A loop methionine stands out in the site addressed here on the PTS IIA-like nitrogen-regulatory protein PtsN, from the Terrabacteria group. It lies beside acidic residues, and the site continues across hydrophobic side chains to histidines and several basic groups. The binder is a 92-residue minibinder. All structures, and all gains, losses and neutral outcomes, are computed estimates rather than measurements.

Target sequence: MDIKEFINENLIKMNLESKDKDSVIKEMIEIMAQNEVIIDKKEVIKKAMEREEKGTTGVGKGVAIPHVKSDAVKKPAVAFGRSKIGIDYGSMDEKLSHLFFLITVPEESHDKHLKLLAQLSRQLIHDDFRNNLLEAKNEDEVMSILEKI

Starting binder sequence: MLERLRKKFKKLAKKLEDARKEFKKVDRDSKKEREKAAKTFKKVLKDMEDLREEVKEELREYGKIMYQKLFELNIDIFLAANELDSMIEQLQ

Here is the predicted structure of the unmutated complex.
């Protein structure tokens, strides 16, 4: 599975404006809505918050991977967001989160949902993957990093 | 400590593999079979979440090398839990 099939430069926000967990989830979902991925933004936000209540998607090492399945999602998509200041996301290692990957899929896309989550989660184990994203200068560099997966 | 946590995960990973086999066999038209399977999966999911909490406690207290190994275990548990949750949702 090639993650670049589900993300493009319009789904990348190099400088997130949010300063807390709920705001960053909403900001990332807004990116999806502005790019015709989402039919009903309020429904996707609701489902994402319900998923987050089951356990933090802040996996640690500065990374969070919010993810949601919803009938209000038209197609599988991945959005990337970066916060240089960092956001208290309630992460597993209690450190600030700087790199955010939102995964949204239609309700019945179970296999694609899990495959995207696994691919991204395993890449974040590698320091160079995270450092390259932190140091990326623009959306094109982010896309280049993701193409090498 | 890390080896104890890894052994716990190995046992749960085996239960996850059994859950995968059961998930394939469940008669989707039988509400009784779906509910029985979901109950089994919920128990494994709870055990994974409890183990993830143990890993979280250890992540606070250890140096860089142990932290990396615990982080890798955390990712494994995270993925297993999300797979179990998905299987439960599909049987509802």
């Amino acid at each position: 599975m090639d993650i670049k099939e589900f993300i493009n430069e319009n789904l990348i926000k190099m400088n997130l404006e949010s300063k807390d967990k709920d705001s960053v989830i909403k900001e990332m979902i807004e990116i999806m809505a502005q790019n015709e991925v989402i039919i009903d933004k309020k429904e996707v936000i609701k489902k994402a918050m319900e998923r987050e209540e089951k356990g933090t998607t802040g996996v640690g090492k500065g990374v969070a991977i919010p993810h949601v399945k919803s009938d209000a999602v038209k197609k599988p998509a991945v959005a990337f967001g970066r916060s240089k200041i960092g956001i208290d996301y309630g992460s597993m290692d209690e450190k600030l989160s700087h790199l955010f990957f939102l995964i949204t899929v239609p309700e019945e896309s179970h296999d694609k949902h899990l495959k995207l989550l696994a691919q991204l989660s395993r890449q974040l184990i590698h320091d160079d993957f995270r450092n390259n994203l932190l140091e990326a200068k623009n959306e094109d560099e982010v896309m280049s990093i993701l193409e090498k997966i | 400590m890390l080896e104890r946590l890894r052994k716990k995960f190995k046992k749960l990973a085996k239960k996850l593999e059994d859950a995968r086999k059961e998930f394939k066999k469940v008669d989707r038209d039988s509400k009784k079979e779906r509910e029985k399977a979901a109950k089994t999966f919920k128990k494994v999911l709870k055990d994974m979440e409890d183990l993830r909490e143990e890993v979280k406690e250890e992540l606070r207290e250890y140096g860089k090398i142990m932290y990396q190994k615990l982080f890798e275990l955390n990712i494994d548990i995270f993925l297993a839990a999300n797979e179990l949750d998905s299987m439960i949702e599909q049987l509802q």

The binder engages through helix 2, which runs from target Met92, past target Val59 and Leu117, to target Lys54 and His110. Each mutant is made from, and compared with, the best design so far, called the reference. Mutations lie in binder helix 2 unless stated otherwise.

Due to Glu49Leu/Arg60His, the predicted interaction is greatly reinforced. Binder residue 49 only grazes target Lys54 before and after, while residue 60 gives up a salt bridge to target Glu94. Binder Arg52 and Leu59 gain packing on target Thr56 and Asp93, respectively, but binder Ser86 loses its hydrogen bond to target Lys69. These mixed changes do not explain the gain. This mutant becomes the reference.

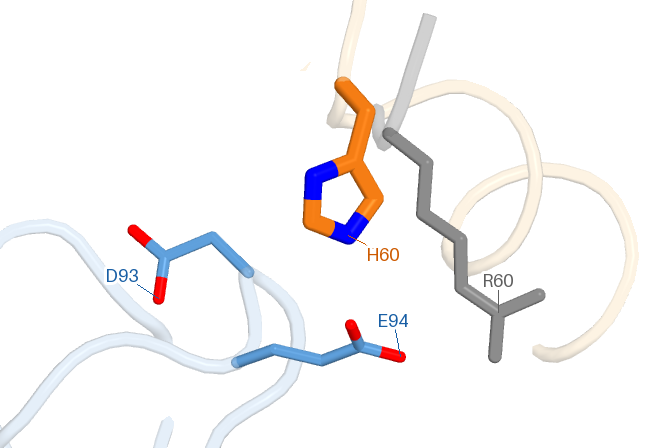
Arg60His beside target Asp93 and Glu94, with the old side chain gray, the new one orange and target residues blue. Here and below, any dashes link polar atoms that lie close in one sampled model; the discussion ignores those that don't recur across predictions.

When it comes to His60Arg/Lys69Glu, predicted binding gets better. Binder Arg60 recovers its salt bridge to target Glu94, and binder Tyr67 gains a hydrogen bond to the backbone of target Lys61. Binder residue 69 has no lasting contact in either form, so the restored charge pair is a plausible, though not isolated, cause. Both mutations are carried forward.

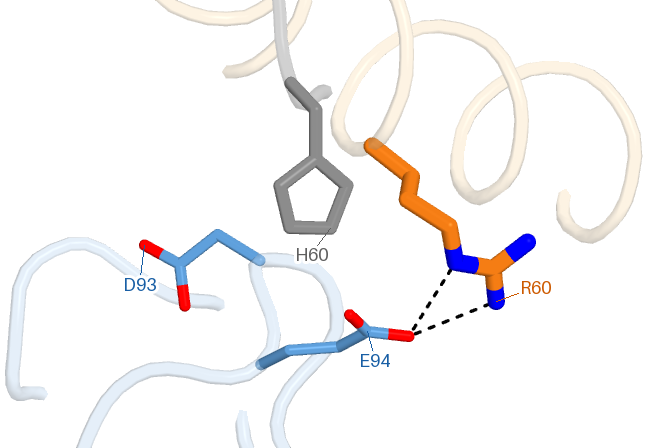
His60Arg beside target Asp93 and Glu94.

In this model, Lys56Ile/Phe78Val appears to leave the binder far worse at binding. Binder residue 56 still rests on target Met92, but residue 78 loses the ring's contacts with target Thr57, Val59, His67 and Leu117. Valine is probably too short to fill this space, and the reference stands.

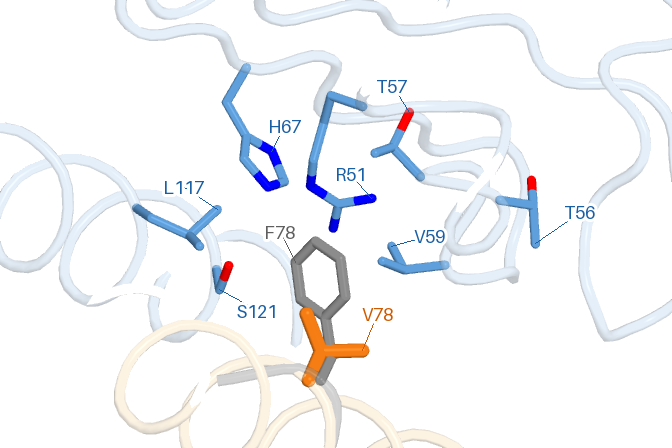
Phe78Val among target Thr57, Val59, His67 and Leu117.

What Arg4Lys/Asn82Glu does is sharply reduce predicted binding. Binder residue 4, in helix 1, makes no persistent contact. Binder Asn82 hydrogen-bonds to target Arg51 and His67; glutamate keeps the histidine bond and forms a salt bridge with the arginine. Partly burying a charge beside target Leu117 may cost more than that pairing returns. Neither mutation is kept.

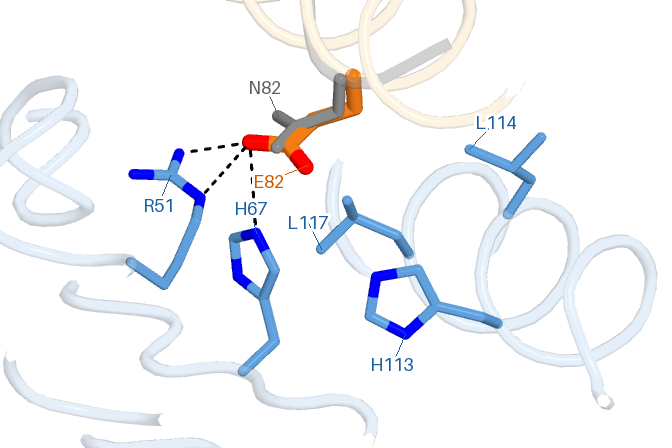
Asn82Glu with target Arg51, His67 and Leu117.

With Tyr67Asn/Phe71Asp, the modelled interaction is essentially undisturbed. Binder residue 67 loses its packing and hydrogen bonds with target Lys61 and Asp93. Binder Phe71 covers target Val59, Gly60, Lys61 and Ile125, whereas aspartate contacts only the lysine, forming a salt bridge. That charge pair may offset the loss of both rings. The reference is unchanged.

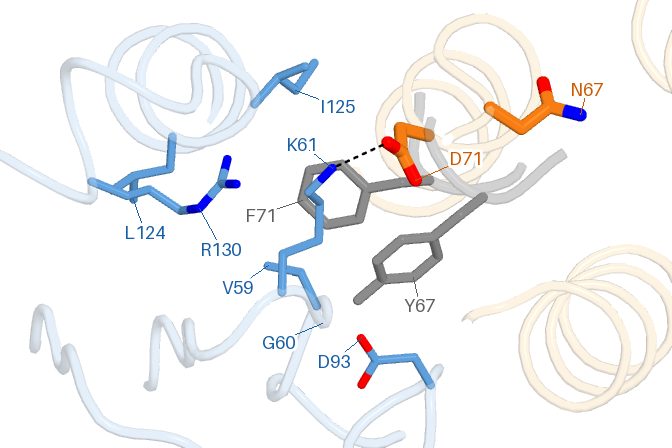
Tyr67Asn/Phe71Asp near target Val59, Lys61, Asp93 and Ile125.

As for Lys56Arg/Asn82Glu, computed binding gets worse. Binder residue 56 stays on target Met92 and adds a hydrogen bond to the backbone of target Gly90, while binder Glu82 again pairs with target Arg51. A second loss with a different partner casts suspicion on the glutamate, and the mutant is dropped.

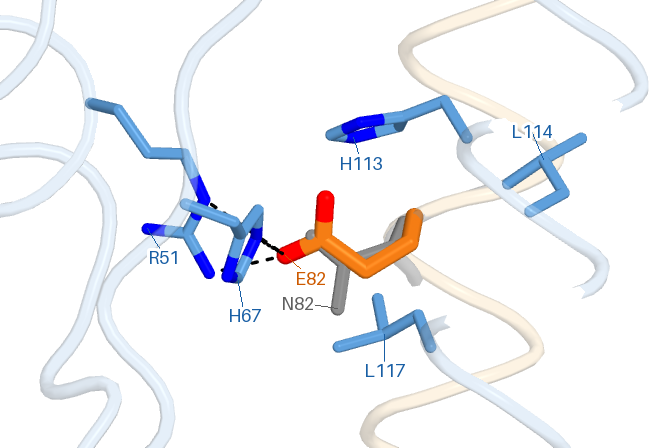
Asn82Glu facing target Arg51, His67 and Leu117.

In this model, Phe78Tyr/Asn82Glu appears to make a far weaker binder. Binder Tyr78 hydrogen-bonds to target His67 and stays against target Val59 and Leu117, but no longer meets target Thr57. Binder Glu82 repeats its salt bridge, so the tyrosine's own effect is hard to separate. Both mutations are discarded.

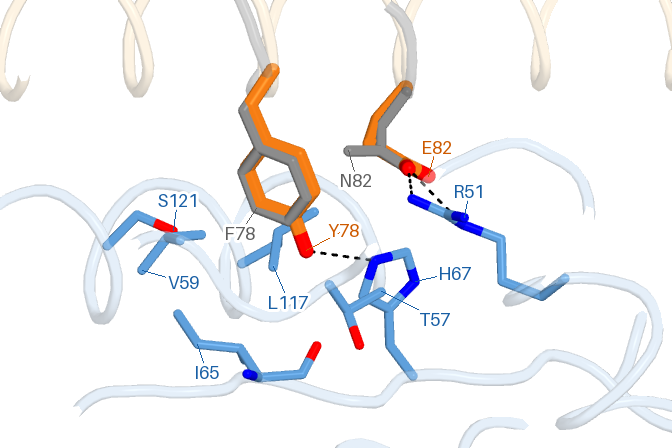
Phe78Tyr/Asn82Glu around target Arg51, Val59, His67 and Leu117.

What Glu72Leu/Asn82Glu does is reduce expected binding. Binder residue 72 leans on target Ile125 either way, and binder Glu82 once more replaces a hydrogen bond to target Arg51 with a salt bridge. Every mutant with this glutamate loses ground, suggesting that a neutral amide fits better. The reference holds.

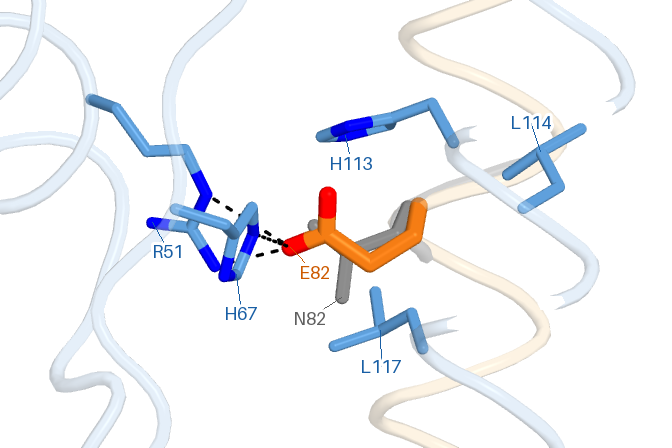
Asn82Glu beside target Arg51, His67 and Leu117.

Due to Glu72Asp/Glu83Leu, the predicted interaction is severely undermined. Binder Glu72 and Glu83 lie against target Ile125 and Leu114, respectively, which their replacements only brush. Binder Glu89 also loses its salt bridge to target Lys54. Glutamate's reach may matter at either position, and both glutamates stay.

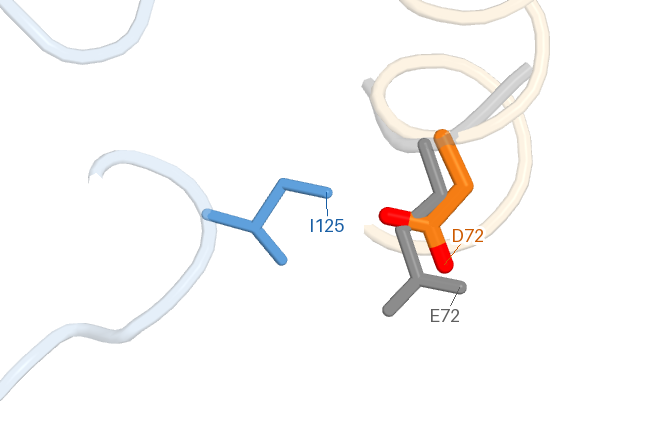
Glu72Asp next to target Ile125.

When it comes to Glu72Tyr/Ile75Asn, modelled binding gets much worse. Binder Tyr72 keeps the contact with target Ile125. Binder residue 75 trades packing against target Val59 and Ser121 for a hydrogen bond to the serine, and binder Asp76 loses its salt bridge to target Arg122. A polar amide probably suits this largely hydrophobic patch poorly. The mutant is set aside.

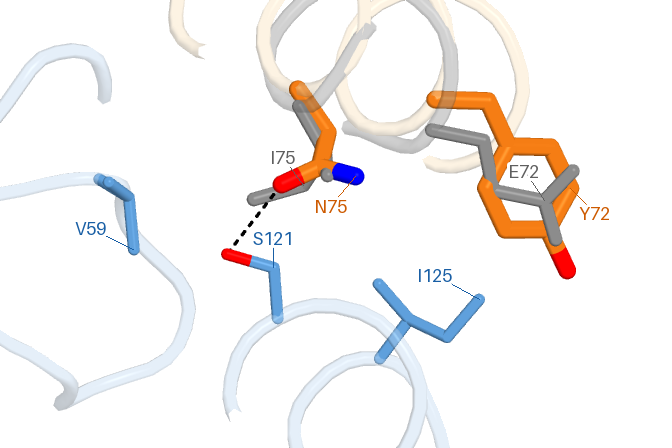
Glu72Tyr/Ile75Asn with target Val59, Ser121 and Ile125.

In this model, Arg60Gln/Phe78Tyr appears to leave the binder far worse at holding the target. Binder residue 60 exchanges its salt bridge to target Glu94 for a hydrogen bond. Binder Tyr78 hydrogen-bonds to target His67 and the backbone of target Ile65, while binder Asn82 loses its bond to that histidine. Competition from the hydroxyl and the lost charge may both contribute. Neither mutation is retained.

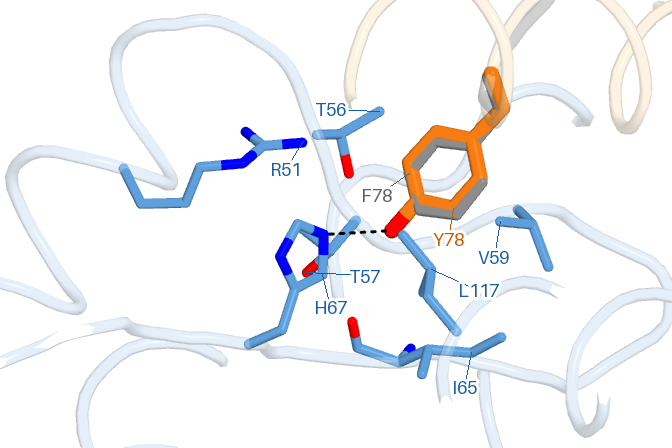
Phe78Tyr among target Thr57, Val59, Ile65, His67 and Leu117.

What Leu79Phe/Gln90Thr does is greatly reduce predicted binding. Binder Leu79 sits against target Leu117, Ala118 and Ser121, whereas phenylalanine shifts to target Leu114 and Ala118, perhaps because the ring is too bulky for the original space. The shorter binder Thr90 scarcely reaches target His110, on which glutamine rests. The reference stands.

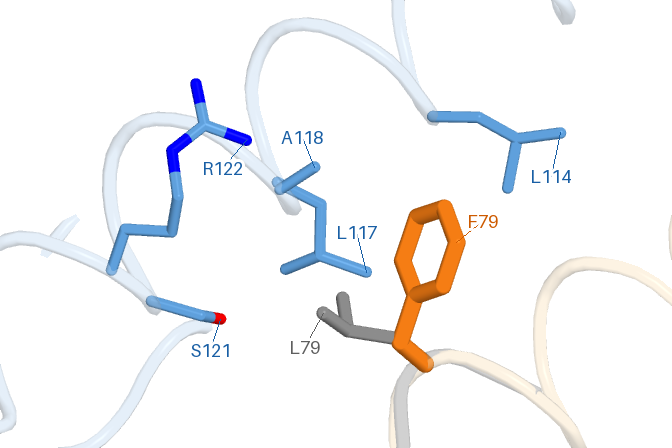
Leu79Phe beside target Leu114, Leu117, Ala118 and Ser121.

Due to Phe71Tyr/Glu72Tyr, the computed interaction is undermined. Binder Tyr71 gains a hydrogen bond to the backbone of target Gly60 but leaves target Val59, while binder residue 72 remains on target Ile125. The new bond may not repay the lost packing, although either tyrosine could be responsible. Neither is kept.

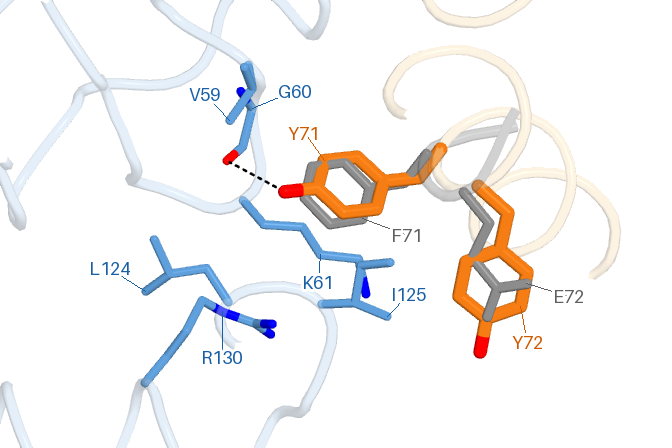
Phe71Tyr/Glu72Tyr near target Val59, Gly60, Lys61 and Ile125.

As for Glu72Ile/Ser86Met, predicted binding gets far worse. Binder residue 72 still meets target Ile125. Binder Ser86 hydrogen-bonds to target Lys69 and touches target Leu114; methionine gives up the bond and lies against both residues and target His113. A small polar side chain may suit this spot better, and the mutant is dropped.

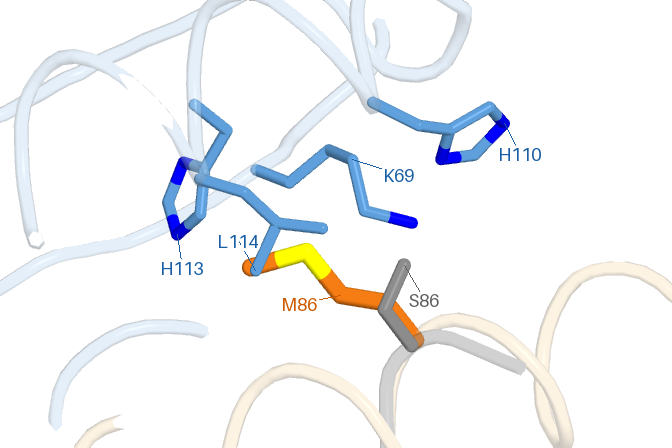
Ser86Met among target Lys69, His110, His113 and Leu114.

In this model, Phe78Tyr/Glu83Ser appears to weaken binding greatly. Binder Tyr78 keeps the phenylalanine's packing partners, but binder Ser83 hardly reaches target Leu114, and binder Ser86 loses contact with it too. Lost packing there, an unpaired hydroxyl at position 78, or both could account for the result. The reference is unchanged.

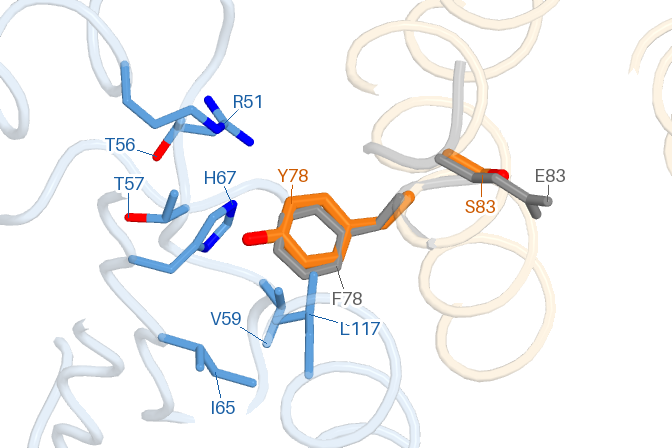
Phe78Tyr/Glu83Ser with target Thr57, Val59, His67 and Leu117.

What Phe71Ser/Leu79Lys does is sharply reduce expected binding. The mutant cannot be placed reliably on the target, so its contacts are unknown. It removes the ring that covers target Val59 and Ile125 and puts a charge where leucine meets target Leu117 and Ala118, plausibly disrupting the hydrophobic center. It is discarded.

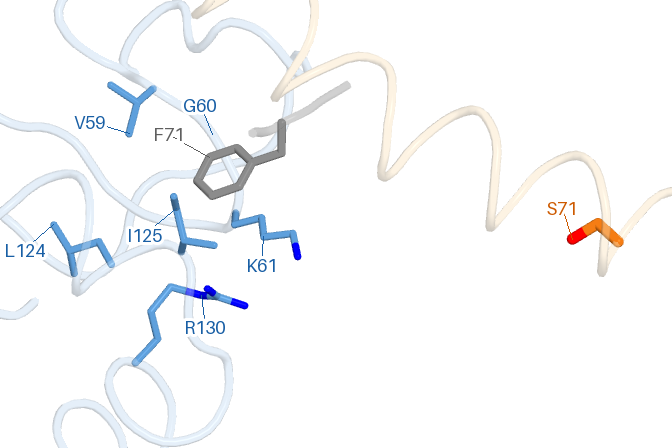
Phe71Ser, laid onto the reference pose, near target Val59, Gly60, Lys61 and Ile125.

Due to Leu59Phe/Met66Phe, the predicted interaction is reinforced. Binder Phe59, like leucine, contacts target Met92 and Asp93, while binder residue 66 has no lasting target contact in either form. Binder Arg60 adds packing against target Glu94, although binder Asp76 loses its salt bridge to target Arg122. The larger side chain at position 59 may cover the methionine loop better, but its effect is not isolated. This mutant becomes the reference.

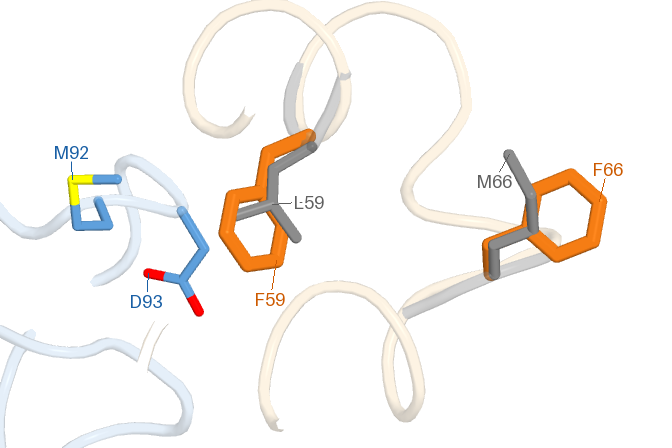
Leu59Phe/Met66Phe with target Met92 and Asp93.

When it comes to Glu61Lys/Ser86Asp, modelled binding stays about where it was. Binder residue 61 makes no persistent contact before or after. Binder Asp86 turns serine's hydrogen bond to target Lys69 into a salt bridge and also bonds to target His110. The cost of desolvating the charge may cancel these gains, and the reference stands.

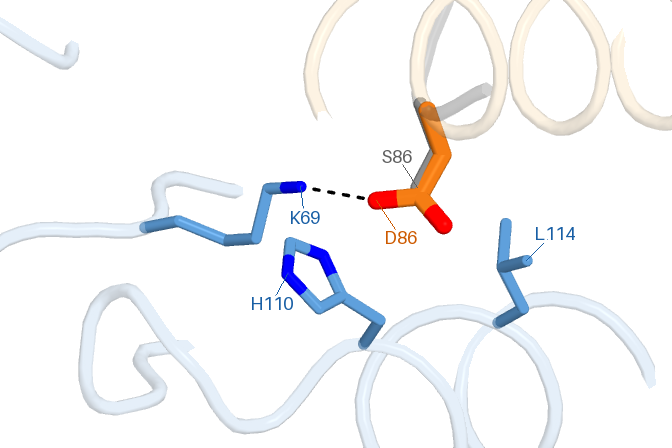
Ser86Asp beside target Lys69, His110 and Leu114.

The best design overall carries Glu49Leu/Leu59Phe/Met66Phe/Lys69Glu relative to the start. It is predicted to bind far better than the start, with a confidently modelled interface.

Final binder sequence: MLERLRKKFKKLAKKLEDARKEFKKVDRDSKKEREKAAKTFKKVLKDMLDLREEVKEEFREYGKIFYQELFELNIDIFLAANELDSMIEQLQ

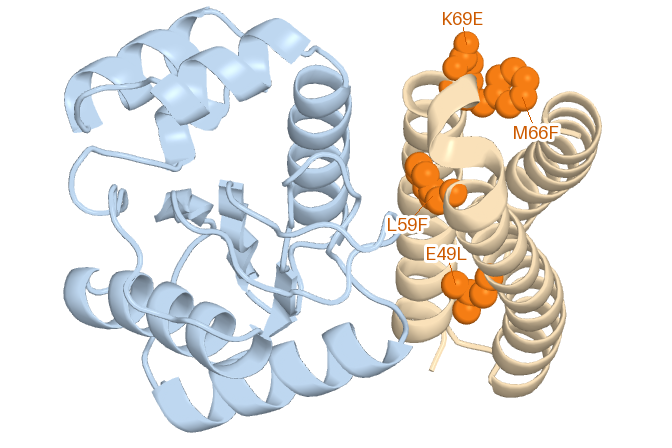
The final complex, with the target pale blue, the binder pale orange and side chains that differ from the start as orange spheres.

The predictions favor a helix with a hydrophobic center, in which binder Ile75, Phe78 and Leu79 cover target Val59, Leu117, Ala118 and Ile125. Beside them, neutral binder Asn82 hydrogen-bonds to target Arg51 and His67. At one end, binder Phe59 lies on target Met92 and binder Arg60 pairs with target Glu94. At the other, binder Asp85 and Glu89 meet target lysines, and binder position 86 accepts serine or aspartate. Glutamate remains the favored choice at binder positions 72 and 83, while the rings at 67 and 71 can give way together to asparagine and aspartate.

Although each comes paired with another mutation, the predictions disfavor binder variants with valine or tyrosine at 78, glutamate at 82, asparagine at 75, phenylalanine or lysine at 79, or methionine at 86. Near the center, they favor keeping close, uncharged packing over adding a hydrogen bond or salt bridge.